Substitutions at the interface of a minibinder with a bacterial DUF1398 protein

The surface covered on the target, a bacterial DUF1398 domain-containing protein, consisted mainly of an exposed β-strand edge and the adjoining face of the sheet. A 64-residue minibinder paired its first strand with that edge and laid its second helix across the face. All structures and binding effects described here were predicted by a model, and none was measured experimentally.

Target sequence: MFKLTEIDDVLNNLGDHADFATIAKKEADLGVQHFQYDVATGATTYFGENGYLVERRTNGLAVRVAREEDAAAVEQIAKQYIAGQLALADAVKQFAKAGCQAWTANLKRHIVDFSGDEGKIMAAVTF

Starting binder sequence: DEYDHKVDANGDIEFLKKIEKEVKKRIPGVTEIYIDGDLLVIANITIEQVRKIKLLFKSLYLAQ

Predicted starting complex, target first:
Amino acid sequence: MFKLTEIDDVLNNLGDHADFATIAKKEADLGVQHFQYDVATGATTYFGENGYLVERRTNGLAVRVAREEDAAAVEQIAKQYIAGQLALADAVKQFAKAGCQAWTANLKRHIVDFSGDEGKIMAAVTF
Amino acid sequence: DEYDHKVDANGDIEFLKKIEKEVKKRIPGVTEIYIDGDLLVIANITIEQVRKIKLLFKSLYLAQ
């Protein structure tokens, strides 16, 4: 059972230059099976074994997610973000404009699903 | 399918108290809910209750 302080230690020790796959591996080593990022709130929910989950709120401002969904745009943004070509803050702004409401990183399957309204998958990117 | 849901509001204990109050009021069947230090703990809940709590948290956050 992991704690948010352990996840923070992973992020802090790797610094701003760590790629998505390296961070994901370290989180998986702590027992995280998948996590979900909510675009509107910036809240992250980490799911572990045996039904354990921790939801972390950020202190950031709320982001408006567009009602119109553009799956092609989400796919292009997702590829840039997962490849480390786009910072989180910039990616969130672009995802919101394209109607992406959340993404879920499966740390066992190495897939990130980007979803819109009602959890419909708009794009998936491997890492 | 029994879940343990913890919420960290980045030190905002008053927001956690607000979530706790609204969960007790609006989500039936939640019997194990309390604040432990900086975390709201909601134990032994179903996946449906997890989904409702996540939506409640989002709603309360966006209303601030």

In the starting design, which served as the first lead, binder residues Asp4, Lys6 and Asp8 made backbone hydrogen bonds along the target from Gly51 to Arg57. Salt bridges joined binder Asp12, Lys54 and Lys58 to target Arg57, Glu55 and Asp38, respectively. Each variant was built on the current lead and compared with it.

When H5W was introduced, the predicted complex was far weaker. His5, on the binder's first strand, had rested against target Leu53 and hydrogen-bonded to Glu55, whereas the tryptophan variant could not be placed reliably. The larger indole probably did not fit where the compact, polar imidazole had served both neighbours.

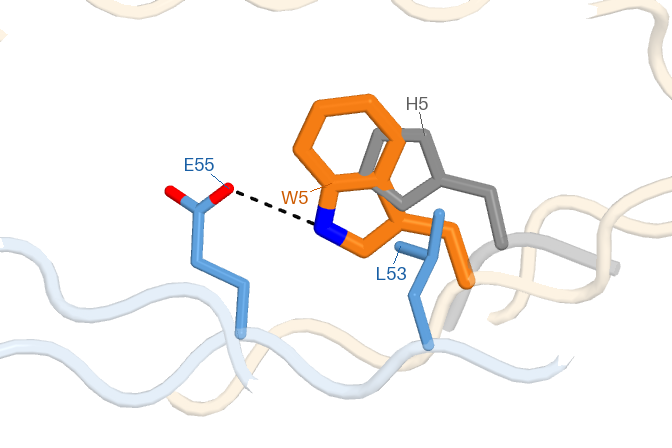
H5W beside target Leu53 and Glu55, with the old side chain in gray, the new one in orange and target residues in blue. Only one of the repeated predictions is pictured each time, with dashes for its possible hydrogen bonds; a bond that most other predictions lack is treated as absent in the text.

With D12S, the binder was predicted to hold the target much less firmly. Asp12, in a binder loop, had formed a salt bridge with target Arg57, and without it no dependable binding arrangement emerged. Serine is uncharged, so loss of that attraction was a plausible cause, although the loop's shape may also have changed.

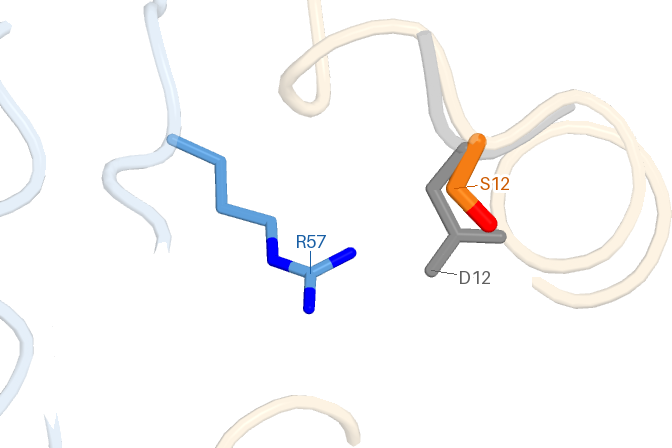
D12S near target Arg57, with the variant superimposed on the earlier design's pose.

Bearing K6E and D8E, the binder bound far less strongly in the model. On its first strand, Lys6 had lain against target Tyr52 and Val54, and Asp8 against Leu4 and Arg56. One substitution reversed a charge and the other lengthened an acidic side chain. The resulting complex was poorly defined, and this variant alone could not separate their effects.

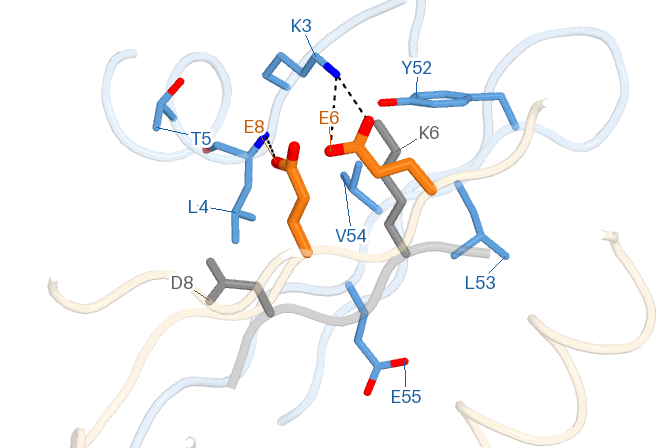
K6E and D8E with target Leu4, Tyr52, Val54 and neighbouring residues.

Next to the current lead, the variant with K58R and L62F was predicted to bind much worse. In the binder's second helix, Lys58 had paired with target Asp38, and both it and Leu62 had touched Thr41. The variant had no well-determined position on the target. Because charge and hydrophobic character were conserved, added bulk or altered shape at either site was the likelier difficulty.

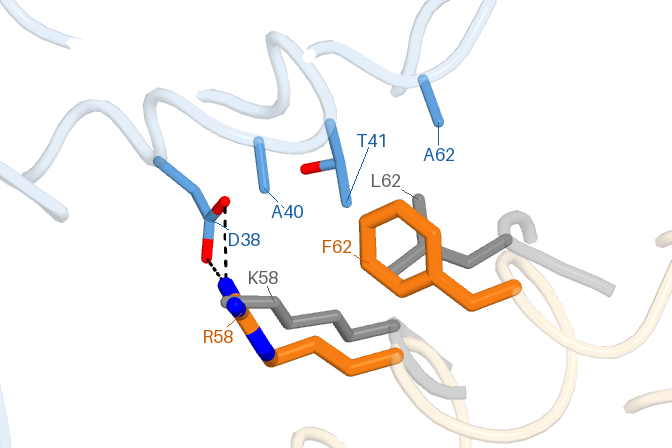
K58R and L62F with target Asp38, Ala40, Thr41 and Ala62.

Once D4T was engineered into the binder, the target was predicted to find it a tighter partner. Binder Thr4 made the same backbone hydrogen bonds to target Gly51 and Leu53 as aspartate had, so the contacts did not explain the gain. Threonine is β-branched and favors extended conformations, which may have steadied the pairing strand. This variant became the current lead.

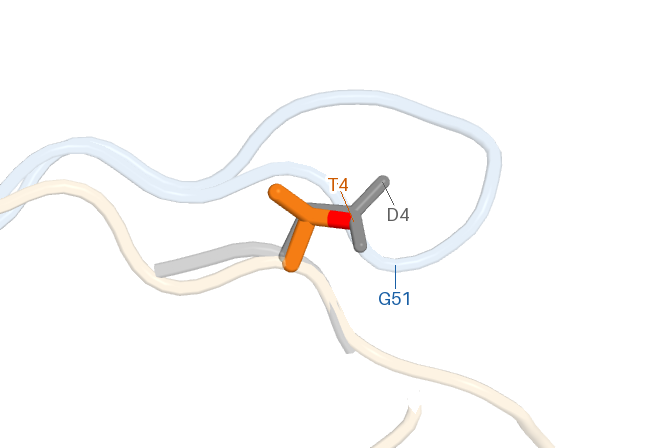
D4T next to target Gly51.

When E2K and K6E were introduced together, the modelled complex was tighter. Binder Glu6 kept the backbone pairing and the packing against target Tyr52 and Val54, and added a hydrogen bond to Tyr52, whose hydroxyl suits a carboxylate partner. Binder Thr4 also came to rest against that tyrosine. Loop position 2 only grazed target Asn50 and Gly51 with either side chain. The contacts pointed toward Glu6, but a charge effect from Lys2 could not be excluded. Both substitutions were carried forward.

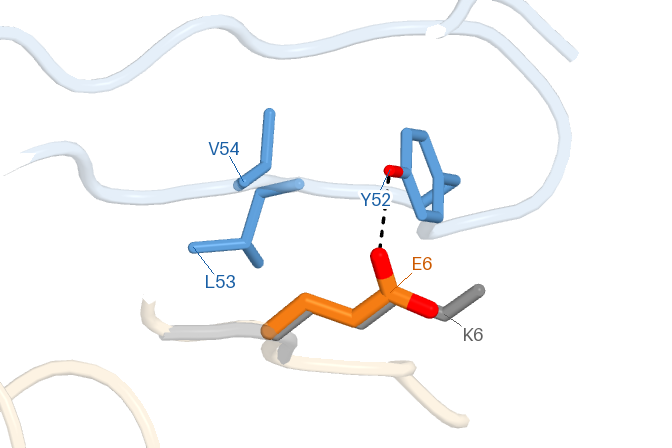
K6E with target Tyr52, Leu53 and Val54.

With T4N and D8L, the binder's computed hold on the target was far weaker, and its placement became uncertain. Binder Thr4 had contacted target Tyr52, and Asp8 had contacted Leu4 and Arg56, while both took part in strand pairing. Asparagine is a poorer strand former than threonine, and leucine removed a negative charge beside an arginine. Either could have contributed.

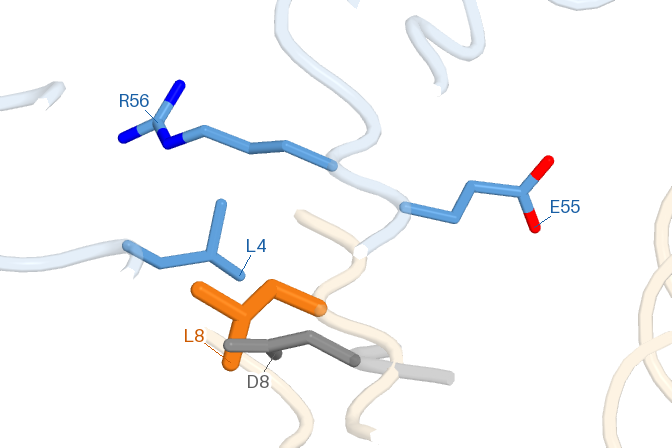
D8L with target Leu4, Glu55 and Arg56.

Carrying D12G and K54R, the binder was expected to bind much less strongly. Gly12 made no lasting contact in place of the salt bridge to target Arg57. On the binder helix, Arg54 kept lysine's hydrogen bond to target Thr45 and reached Gln36 and Phe47, but no longer paired with Glu55. Binder Phe57 also drew away from target Glu55 and Arg57. The result agreed with D12S, although K54R may have shared responsibility despite its new contacts.

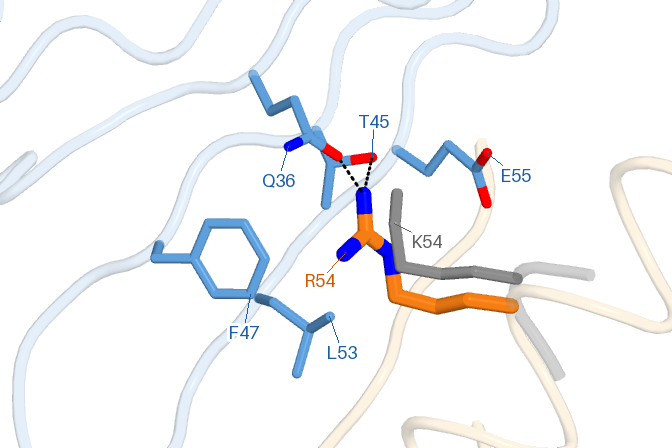
K54R among target Gln36, Thr45, Phe47, Leu53 and Glu55.

Compared with the current lead, the variant combining T4N and H5N bound far worse in the prediction. Binder Thr4 and His5 had together engaged target Gly51, Tyr52, Leu53 and Glu55, and no trustworthy complex was obtained without them. Consecutive asparagines may have destabilized the strand, or the shorter side chain at position 5 may have failed to reproduce histidine's contacts.

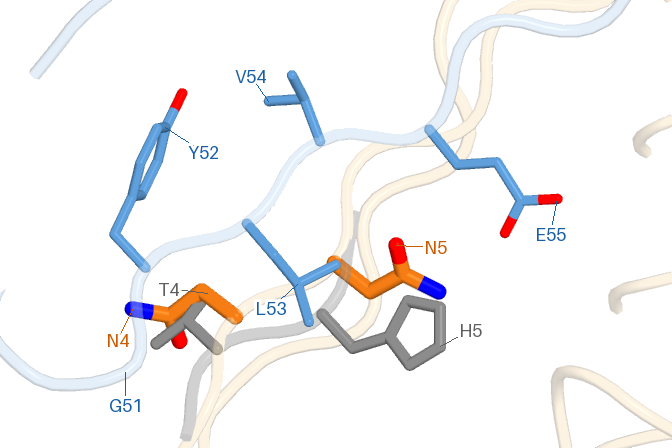
T4N and H5N alongside target Gly51 through Glu55.

With H5R and N10G built in, the binder was a far looser predicted partner and took up no clear position. Its His5 had contacted target Leu53 and Glu55, and loop residue Asn10 had leaned on target Asn59. Arginine could in principle pair with Glu55, but its length may have been unsuitable, and glycine may have loosened the loop. Neither substitution was tested alone.

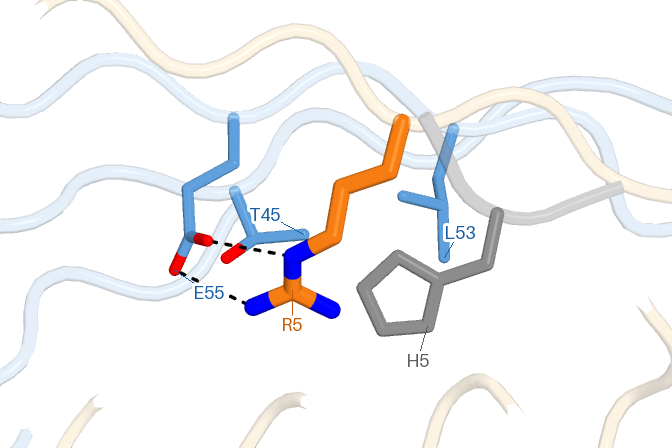
H5R with target Thr45, Leu53 and Glu55.

When E6K and K54Q were introduced, the computed complex was much weaker. Returning binder position 6 to lysine preserved its packing and backbone pairing but removed the hydrogen bond to target Tyr52, and binder Thr4 lost touch with that ring. Gln54 still hydrogen-bonded to target Thr45 but, being neutral, formed no salt bridge with Glu55. The changes at Tyr52 mirrored the earlier gain with Glu6, though the cost could not be assigned to one site.

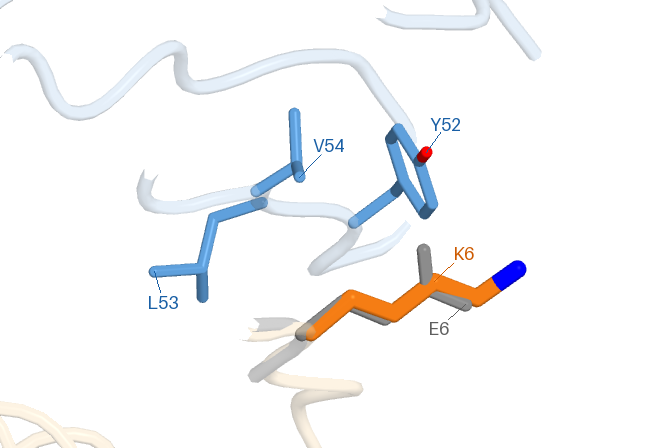
E6K with target Tyr52, Leu53 and Val54.

With V7K, the binder was predicted to hold the target about as firmly as before. Val7, on the binder strand, had only brushed target Glu55, whereas lysine packed against it. Binder Tyr61 exchanged a hydrogen bond to the backbone of target Gly60 for one to Glu55, and binder Phe57 lost contact with Glu55 and Arg57. Gains and losses apparently offset each other, and the current lead was retained.

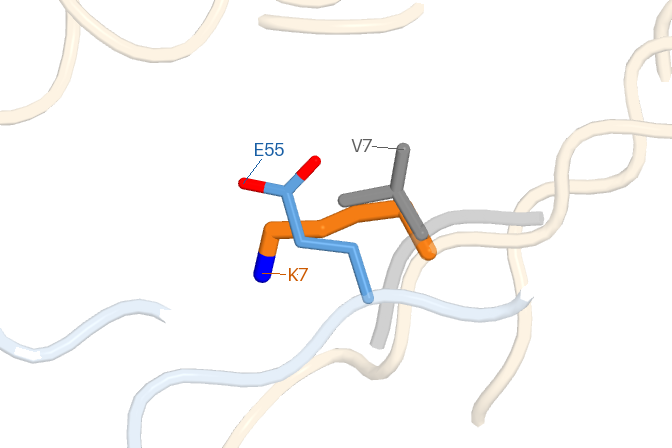
V7K next to target Glu55.

Bearing V7G, the binder bound far less strongly in the model and could not be positioned with confidence. Valine's marginal contact with target Glu55 hardly accounted for so large a loss. More probably, the flexibility of glycine undermined the binder strand whose backbone had to pair with the target.

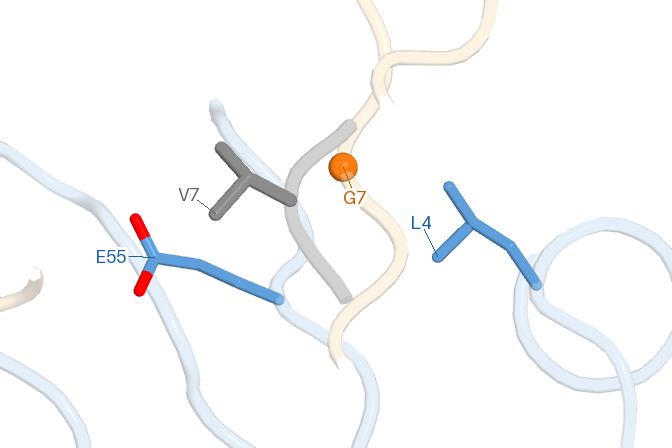
V7G with target Leu4 and Glu55.

Next to the current lead, the D8Y variant was predicted to bind much worse. Binder Asp8 had sat against target Leu4 and Arg56 while its backbone bonded to Glu55 and Arg57. No reliable arrangement was found with tyrosine, which may have been too large for this site and offered the arginine no countercharge.

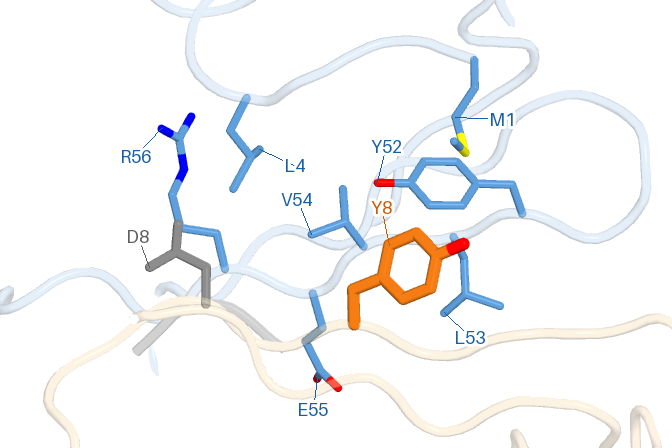
D8Y overlaid on the earlier design's pose, with target Met1, Leu4 and Tyr52 through Arg56.

Engineering in D8E alone made the binder a far looser partner in the prediction, again with an ill-defined complex. Glutamate kept the charge and added only a methylene group, which suggested that the site beside target Leu4 and Arg56 required aspartate's short reach. This substitution could thus have accounted for the earlier result with K6E and D8E together.

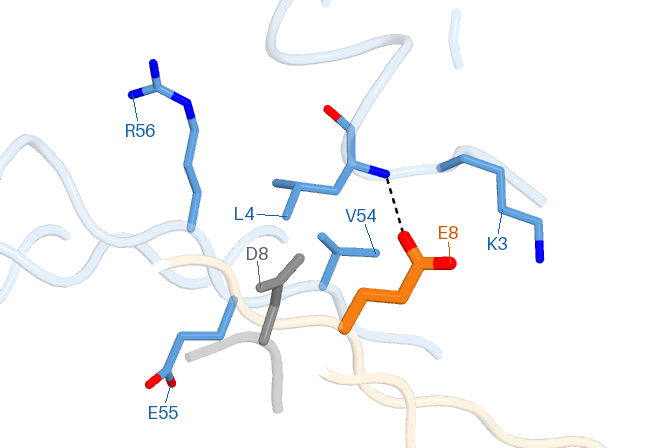
D8E with target Lys3, Leu4, Val54, Glu55 and Arg56.

When V7S was introduced, the modelled complex was far weaker and its geometry uncertain. As with glycine, there was little direct contact with target Glu55 to lose. Since lysine had been tolerated, binder position 7 seemed to need a side chain with enough aliphatic bulk to support the strand or the binder's own fold.

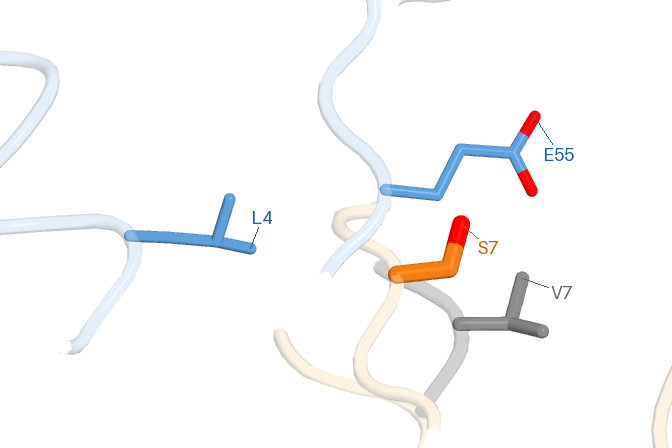
V7S with target Leu4 and Glu55.

With Y3N, the binder was expected to hold the target much less firmly. Tyr3, early in the binder strand, had covered target Gly51 and Leu53, but asparagine reached only Gly51. Binder Thr4, Phe57 and Tyr61 also lost their respective contacts with target Tyr52, Arg57 and Gly60. The aromatic ring probably shielded the hydrophobic leucine and helped to seat the binder as a whole.

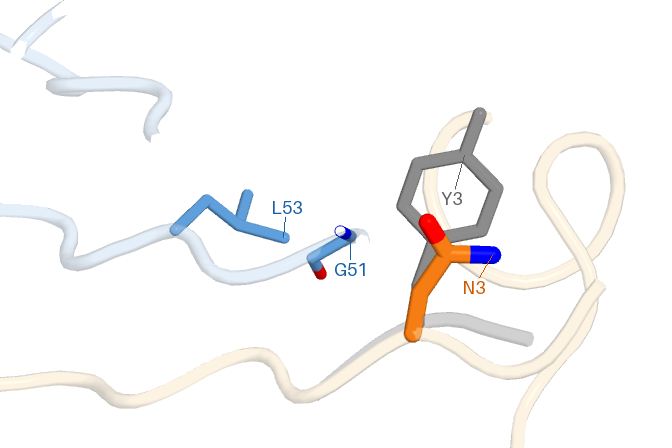
Y3N with target Gly51 and Leu53.

Bearing F57I, the binder was predicted to bind more strongly. Phe57, in its second helix, had touched target Ala43, Glu55 and Arg57, while isoleucine touched only Glu55. Binder Tyr61 now packed against Ala43 and hydrogen-bonded to Glu55 instead of the Gly60 backbone, and binder Val7 closed onto Glu55, although Lys54 lost its salt bridge to that residue. The smaller side chain may have let its neighbours settle more favorably on the sheet. The substitution was kept.

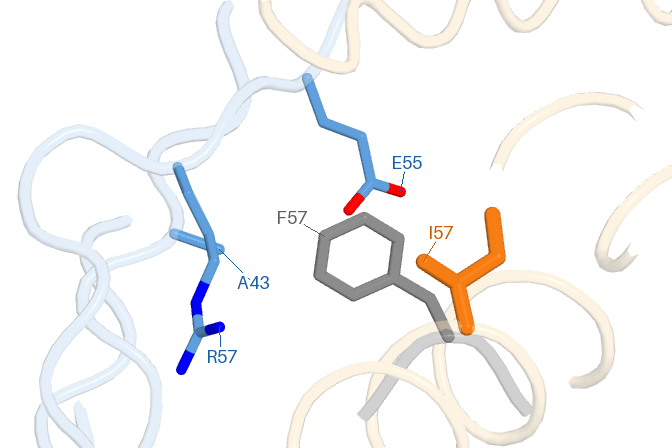
F57I with target Ala43, Glu55 and Arg57.

The best design overall therefore carried E2K, D4T, K6E and F57I. It was predicted to bind far better than the starting design, and its interface was modelled with confidence.

Final binder sequence: DKYTHEVDANGDIEFLKKIEKEVKKRIPGVTEIYIDGDLLVIANITIEQVRKIKLLIKSLYLAQ

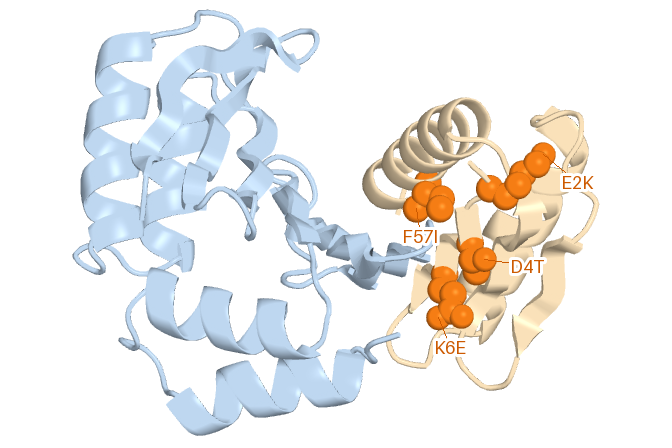
The final complex, with the target in pale blue, the binder in pale orange and side chains that differ from the start as orange spheres.

Taken together, the predictions favored a well-supported binder strand paired with the target's edge from Gly51 to Glu55. Along that strand they favored aromatic Tyr3 over target Leu53, strand-forming threonine at position 4, and compact His5 against Leu53 and Glu55. Glutamate at position 6 appeared to suit target Tyr52, though it was never tested alone. Position 7 accepted valine or lysine, and position 8 preferred aspartate to every replacement tried. Aspartate was also preferred at loop position 12, even though its salt bridge to target Arg57 was not among the final contacts.

On the binder helix, the predictions favored isoleucine over phenylalanine at position 57, with Tyr61 hydrogen-bonded to target Glu55. The best design retained Val50 against target Leu53, Lys54 at Thr45, Lys58 at Asp38 and Leu62 at Ala40 and Thr41, but Val50 was never varied and the others were changed only in pairs. The changes most clearly disfavored were bulky aromatics at positions 5 and 8, even a slightly longer acid at position 8, glycine or serine at position 7, and small neutral replacements for Tyr3 or Asp12.